User: The target is a bacterial plasmid stabilization protein: MLYKIVLTRVAEKEYGYLFKHNRPIFERVKKALHSIALDPYQGKPLKLKLKGKWSYRVGMYRIIYSIDNNILTVFILDIGHRREVYR
The starting nanobody, numbered sequentially along the chain, is: QVQLQESGGGLVQAGGSLRLSCTYSGQTSSLAIVGWFRQAPGKERETVATIDTDDGKTQYADAVKGRFTISRDNAKDTVYLEMNSLKPEDTAVYYCASLNTWGPVRFDPNWGQGTQVTVSS

The predicted pose of the binder on its target:
Amino acid sequence: MLYKIVLTRVAEKEYGYLFKHNRPIFERVKKALHSIALDPYQGKPLKLKLKGKWSYRVGMYRIIYSIDNNILTVFILDIGHRREVYR
Amino acid sequence: QVQLQESGGGLVQAGGSLRLSCTYSGQTSSLAIVGWFRQAPGKERETVATIDTDDGKTQYADAVKGRFTISRDNAKDTVYLEMNSLKPEDTAVYYCASLNTWGPVRFDPNWGQGTQVTVSS
């Protein structure tokens, strides 16, 4: 299937920051969003406090998202460094 | 808005070849991905081949690698699927689809009507 991608306000802010300040990473994140739209289940399912959410790695960054199959939509919840201090 | 129109489907013998075309129109600068998907009776729609509009990178389903080729002609706003060594299991409705970028926060799928490909044994 091909999923709609919607960035939340948090994710949009980080995406815009990457566009302005780290264009190479921005381009890789954009391609990752394309890959997620084609197959959101290729990411890593998260557990415990984040059960029901997914993670997709882009270098030192990760994309956190949820999948709504009823409306074929992926919500991008966060884009950030993999370090725990960000999350 | 982007409109997609497929053509080139039909009946072909196993081992044969067929070329599908997808013409896109409207706000074509919003295209991020364009490609081909297919749905056989009783099965889920699956990705066949895609091309990324920024860098031209292609991807193929394992089942079609080496047999199918996706290509893009920017002058004609057209994406092609060249299908060779066709097999009965390639029988499906083939859809052209795009992922379109609308501002910084939304990527929307857009679908064509589909074209039937039937491969007889």
């Amino acid at each position: 299937m091909l999923y709609k991608i919607v960035l939340t306000r948090v994710a949009e802010k980080e995406y815009g920051y990457l566009f302005k300040h780290n264009r190479p990473i921005f381009e890789r994140v954009k391609k990752a969003l394309h890959s997620i739209a084609l197959d959101p289940y290729q990411g890593k399912p998260l557990k415990l406090k984040l059960k029901g959410k997914w993670s997709y790695r882009v270098g030192m960054y990760r994309i956190i998202y949820s999948i709504d199959n009823n409306i074929l939509t992926v919500f991008i919840l966060d884009i950030g460094h993999r370090r725990e201090v960000y999350r | 808005q982007v409109q997609l129109q497929e053509s080139g489907g039909g009946l072909v013998q196993a081992g044969g070849s067929l070329r599908l075309s997808c013409t896109y129109s409207g706000q074509t600068s919003s295209l991020a991905i364009v490609g081909w998907f297919r749905q056989a009776p009783g099965k889920e729609r699956e990705t066949v081949a895609t091309i990324d509009t920024d860098d031209g990178k292609t991807q193929y389903a394992d089942a079609v690698k080496g047999r199918f080729t996706i290509s893009r002609d920017n002058a004609k706003d057209t994406v092609y699927l060249e299908m060779n060594s066709l097999k009965p299991e390639d029988t499906a409705v083939y859809y052209c689809a795009s992922l379109n970028t609308w501002g910084p926060v939304r990527f929307d799928p857009n679908w064509g009507q589909g074209t039937q490909v039937t491969v007889s044994s």

Expert: Every structure and binding effect discussed here is a computed prediction, not a measurement.

User: Relative to the starting design, does phenylalanine in place of Arg106 make a tighter or a looser binder?

Expert: Much looser, by prediction. In CDR3, Arg106 lies near the target's Lys4, an apparently unfavorable pairing of positive charges. Phenylalanine removes that charge, yet the variant has no reliable docked structure. The contacts do not explain why, and the starting design remains the current lead.

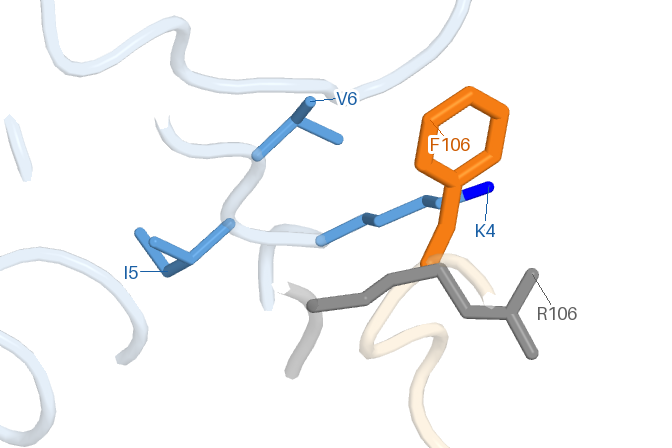
Phenylalanine (orange) in place of Arg106 (gray), overlaid on the earlier pose beside target Lys4, Ile5 and Val6 (blue). Dashes in these pictures mark polar contacts in a single prediction; a bond that most other predictions lack is treated as absent in the text.

User: Would ordering phenylalanine in place of Leu99 give me a better binder?

Expert: No, a far worse one is predicted. This CDR3 leucine rests against His34 and Ala37 on a target helix, and with phenylalanine no convincing binding arrangement emerges. A broad, rigid ring may not fit where the branched leucine does.

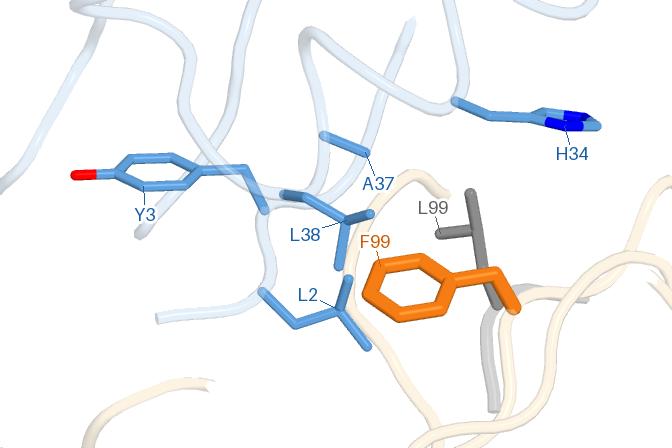
Phenylalanine in place of Leu99, overlaid on the earlier pose near target Leu2, His34 and Ala37.

User: Describe how the variant with aspartate in place of Phe107 binds compared with the current lead.

Expert: It is predicted to bind far more weakly. Phe107, in CDR3, makes a backbone hydrogen bond to Ile5 on a target strand, while its ring nestles against the target's Ile5, Leu33 and His34. The aspartate variant cannot be placed with confidence, probably because a small, charged side chain is ill suited to this largely hydrophobic patch.

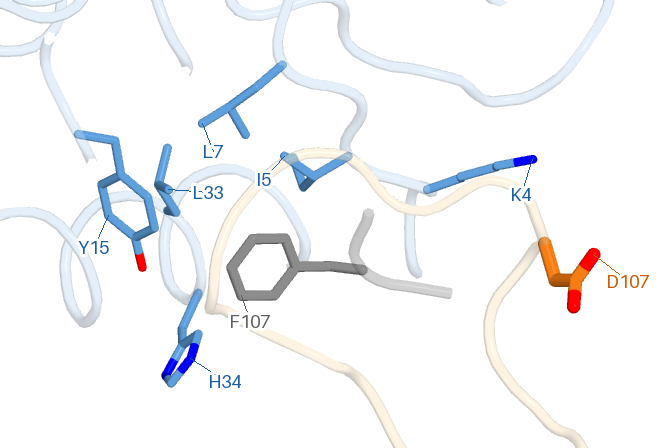
Aspartate in place of Phe107, overlaid on the earlier pose near target Ile5, Leu33 and His34.

User: Evaluate how glutamate in place of Asp52 affects this binder.

Expert: It probably outperforms the current lead in predicted binding. Asp52, in CDR2, hydrogen-bonds to the target's His34. Glutamate keeps that bond and also lies against the target's Lys31, forming a salt bridge with it, and the binder's Asp54 gains a bridge to the same lysine. The extra methylene seems to give the acid a useful reach. Glu52 is carried forward.

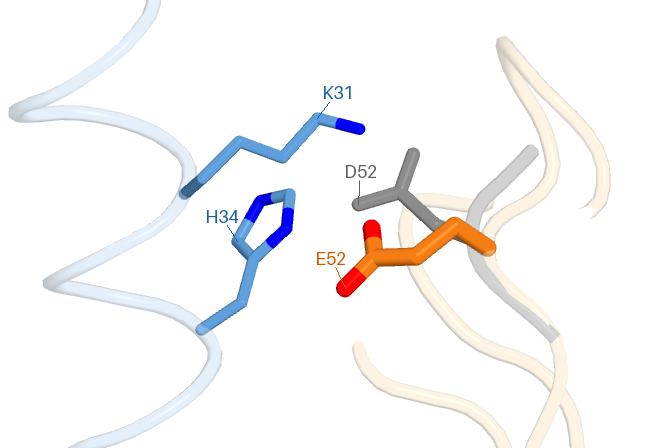
Glutamate in place of Asp52, with target Lys31 and His34.

User: Before I put phenylalanine in place of Leu99 on the order sheet, now alongside Glu52, does it hurt binding?

Expert: Yes, predicted binding suffers badly. In this lead, Leu99 touches the target's Leu2 as well as His34 and Ala37, and phenylalanine again leaves no dependable pose. The change in CDR2 does not appear to make room for a ring here.

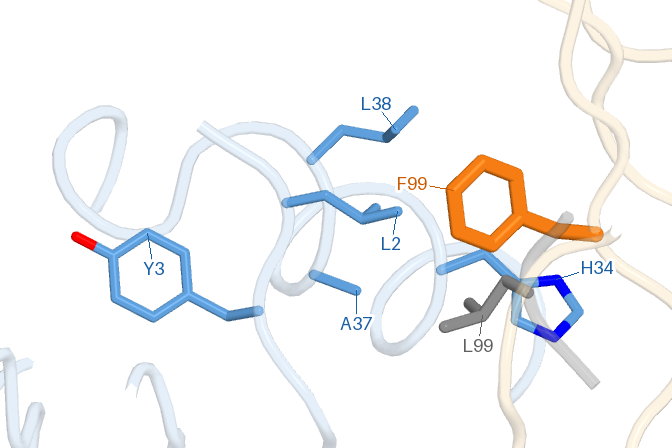
Phenylalanine in place of Leu99, with target Leu2, His34 and Ala37.

User: Is the next round's variant, serine in place of Asp55, tighter or looser than the current lead?

Expert: Far looser in the prediction. Asp55, in CDR2, forms a salt bridge with the target's Lys31, whereas the short, neutral serine only grazes that lysine. The binder's Glu52 also loses its hydrogen bond to His34. This suggests that the charge pair helps hold the whole loop against the helix, and Asp55 stays.

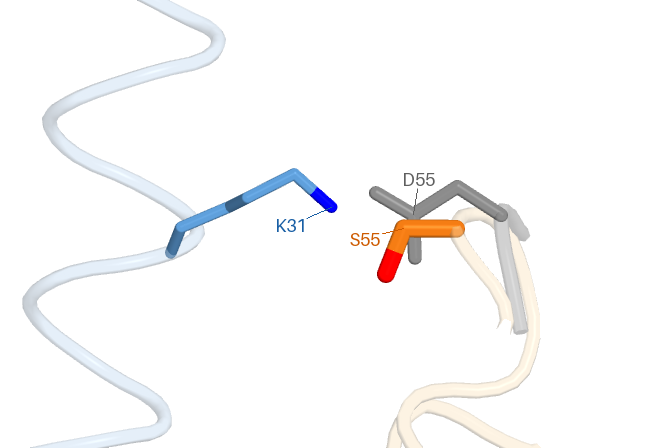
Serine in place of Asp55, with target Lys31.

User: Would threonine in place of Ala32 give me a better binder than I have now?

Expert: Yes, a better binder is expected. Ala32, in CDR1, simply touches the target's His34. Threonine keeps that contact and adds a hydrogen bond, a plausible source of the gain since a hydroxyl is a good partner for histidine.

Other contacts shift too. The binder's Pro104 meets the target's Glu12, Arg106 trades packing on Lys4 for Val6, and the binder's Ile33 eases away from Leu38. Thr32 joins Glu52 in the current lead.

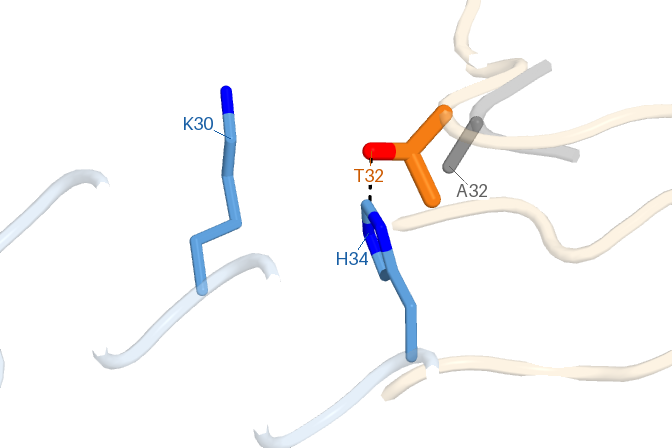
Threonine in place of Ala32, with target Lys30 and His34.

User: Describe how the variant with leucine in place of Thr101 binds.

Expert: It binds much more weakly than the current lead, according to the model. Thr101, in CDR3, has no consistent contact with the target. Leucine reaches the target's Lys30, Leu33 and His34, and its backbone hydrogen-bonds to Tyr15. The binder's Trp102 also picks up Phe19 and Phe26, and Thr32 picks up Lys30.

However, Glu52 loses its hydrogen bond to His34, and Leu99 comes away from His34 and Ala37. The new contacts seem to displace more valuable ones.

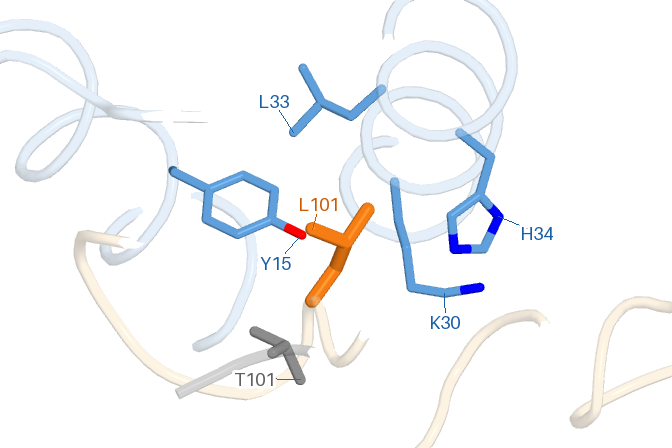
Leucine in place of Thr101, with target Tyr15, Lys30, Leu33 and His34.

User: Evaluate leucine in place of the binder's Ile33.

Expert: It probably beats the current lead in modelled binding. In that design, this CDR1 isoleucine only brushes the target's His34 and Leu38, while leucine settles against both. The two side chains are the same size, so branching farther from the backbone likely gives the better fit. Although Glu52 stops packing against His34, it keeps its hydrogen bond. The lead now carries Thr32, Leu33 and Glu52.

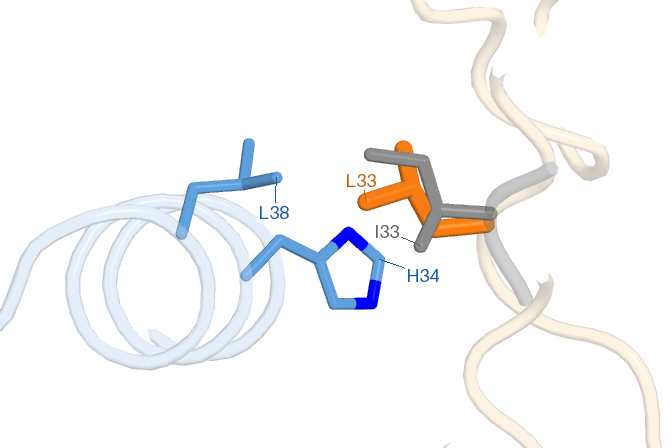
Leucine in place of binder Ile33, with target His34 and Leu38.

User: On this updated lead, does leucine in place of Thr101 hurt binding?

Expert: Yes, predicted binding suffers, though less severely than in the earlier round. This time neither threonine nor leucine holds a contact with the target. The binder's Arg106 regains packing on Lys4, but Thr32 loses its packing on His34 and Pro104 leaves Glu12. In both backgrounds, leucine here appears to disturb how other residues meet His34, so Thr101 stays.

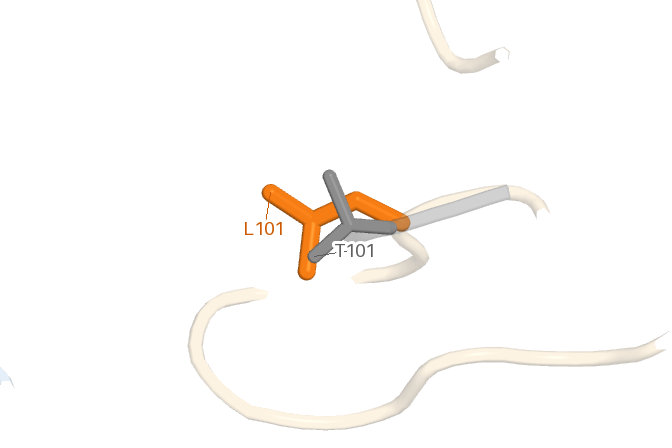
Leucine in place of Thr101, with no target residue close enough to draw.

User: Does histidine in place of Glu52 make the binder tighter or looser?

Expert: Looser, the prediction says. In the current lead, Glu52 lies against the target's Lys31 and hydrogen-bonds to His34. Histidine does both and adds packing on His34, while the binder's Phe107 loses contact with Leu7. The local contacts alone do not explain the decline. Glutamate may do best because it combines a negative charge near Lys31, which histidine lacks, with more reach than aspartate.

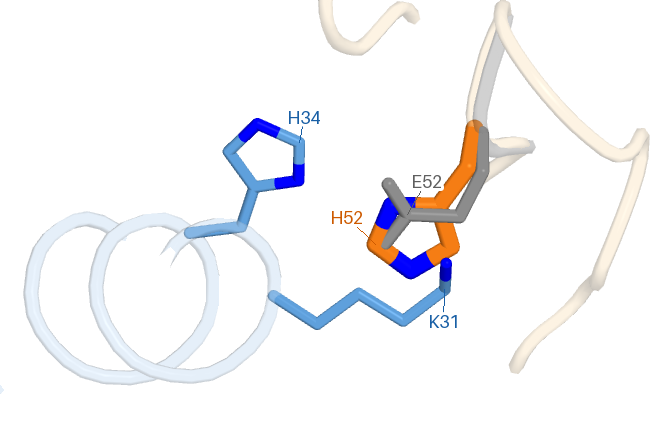
Histidine in place of Glu52, with target Lys31 and His34.

User: Would ordering leucine in place of Asp108 get me a better binder?

Expert: No, a roughly equivalent one is predicted. Asp108, in CDR3, forms a salt bridge with the target's Lys4, and leucine packs against that residue instead. Lysine has a hydrocarbon stem as well as a charged tip, so one interaction may compensate for the other. The lead keeps Asp108.

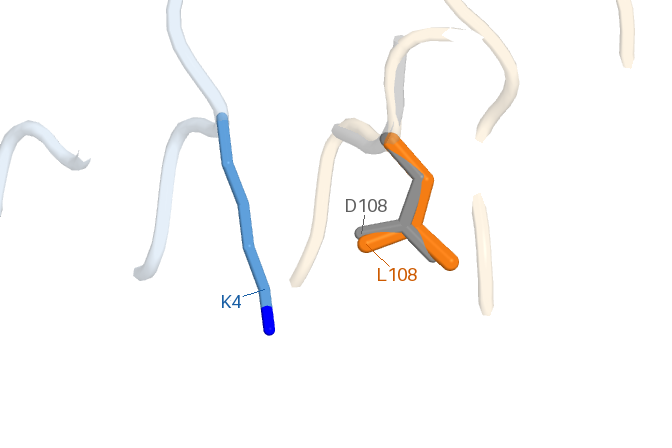
Leucine in place of Asp108, with target Lys4.

User: Describe how the variant with tyrosine in place of Leu99 compares with the current lead.

Expert: Its computed binding is far weaker. Leucine touches the target's Leu2, His34 and Ala37. Tyrosine retains Leu2 and Ala37 and hydrogen-bonds to the backbone of Tyr3, but gives up His34. Although Glu52 gains packing on His34, the binder's Leu33, Pro104 and Pro109 lose their contacts with Leu38, Glu12 and Tyr3, respectively. Together with the phenylalanine rounds, this suggests that an aromatic ring is too bulky for the position.

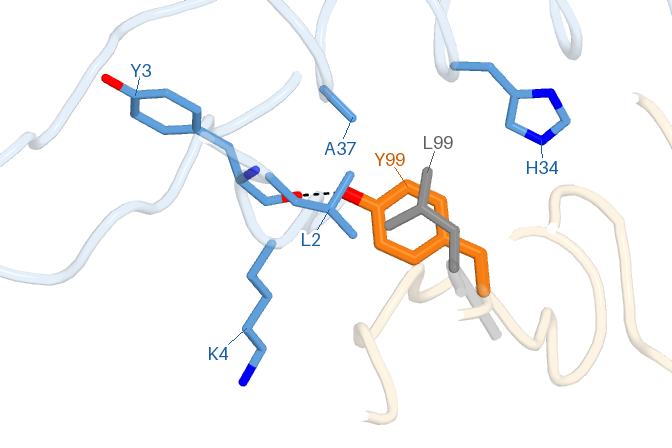
Tyrosine in place of Leu99, with target Leu2, Tyr3, His34 and Ala37.

User: Evaluate glutamate in place of Pro104.

Expert: It probably falls far short of the current lead in predicted binding. Pro104, in CDR3, sits against the target's Glu12, and the glutamate variant has no trustworthy bound structure. The substitution could bring two negative charges together, and it also removes proline's restraint on the loop. This round cannot separate those explanations.

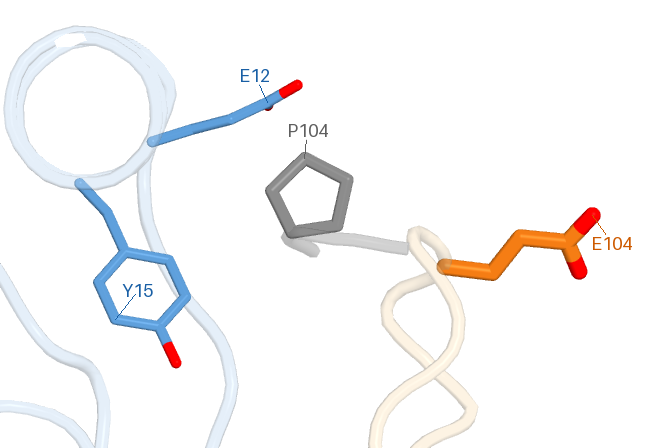
Glutamate in place of Pro104, overlaid on the earlier pose near target Glu12 and Tyr15.

User: Before I order isoleucine in place of Val105, does it hurt binding?

Expert: No, it is predicted to be essentially neutral. Val105, in CDR3, makes a backbone-to-backbone hydrogen bond with the target's Leu7. Isoleucine preserves it and adds a contact with Glu12, with no clear benefit. Both side chains are beta-branched and favor an extended backbone, which may be what matters here. Val105 stays.

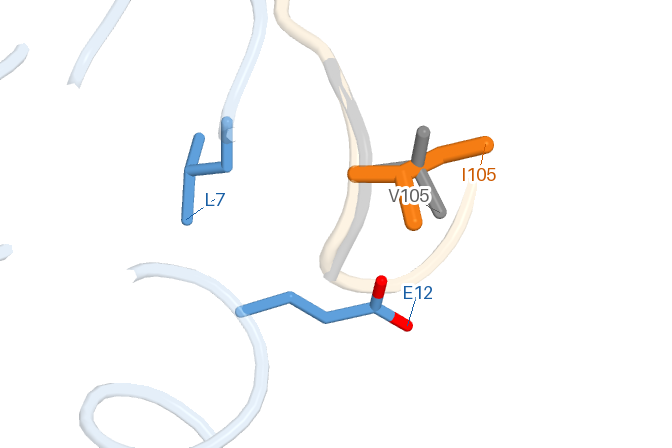
Isoleucine in place of Val105, with target Leu7 and Glu12.

User: And is asparagine in place of Val105 tighter or looser than the current lead?

Expert: Much looser, as modelled. The binder adopts a different pose, and valine's backbone bond to the target's Leu7 is gone. Asparagine instead lies against Lys4 and bonds to the backbone of Ile5 through both its own backbone and its side chain. Being polar and less suited to strands than valine or isoleucine, it may fail to hold the original pairing.

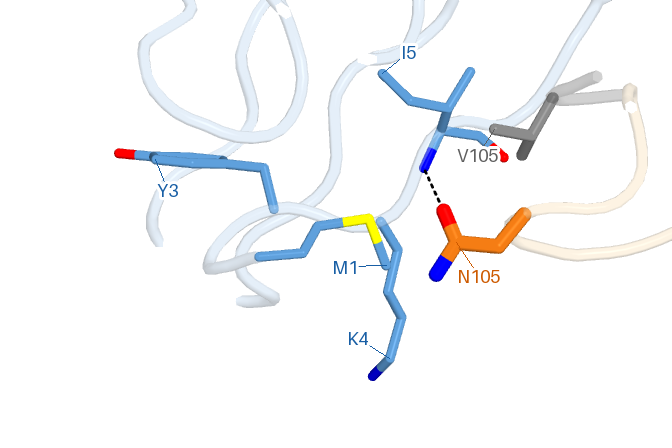
Asparagine in place of Val105, with the old binder overlaid on the new pose near target Lys4 and Ile5.

User: Which design comes out best overall?

Expert: It is the one with threonine in place of Ala32, leucine in place of Ile33 and glutamate in place of Asp52. It is predicted to bind far better than the starting design, with a confidently modelled interface.

Its sequence is: QVQLQESGGGLVQAGGSLRLSCTYSGQTSSLTLVGWFRQAPGKERETVATIETDDGKTQYADAVKGRFTISRDNAKDTVYLEMNSLKPEDTAVYYCASLNTWGPVRFDPNWGQGTQVTVSS

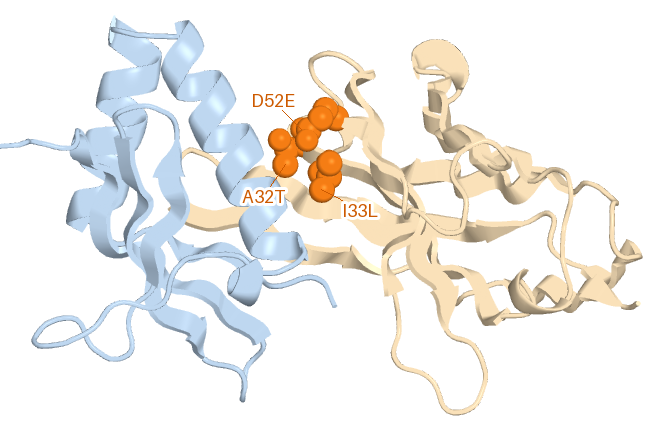
The final complex, with the target pale blue, the binder pale orange and the side chains that differ from the start shown as orange spheres.

User: What does this target want from a binder?

Expert: Along the target's helix, the predictions favor surrounding His34 with hydrogen bonds from the binder's Thr32 and Glu52 and packing from its Leu33, Leu99 and Phe107. They also favor acidic CDR2 residues facing the target's Lys30 and Lys31: Glu52 for its reach, and Asp54 and Asp55 for their salt bridges.

Along the target's strand, the favored CDR3 pairs backbone to backbone with Leu7 and Ile5, using valine or isoleucine at position 105 and a hydrophobic ring at 107. The binder's Pro109, Phe37 and Trp111 cover the target's Leu2, though none was varied. Position 108 accepts either aspartate or leucine against Lys4.

The predictions argue against aromatic rings at binder position 99, serine at 55, histidine at 52, leucine at 101, acids at 104 or 107, asparagine at 105 and phenylalanine at 106. They favor modest refinements around His34 and Lys31 over new contacts that unsettle the existing ones.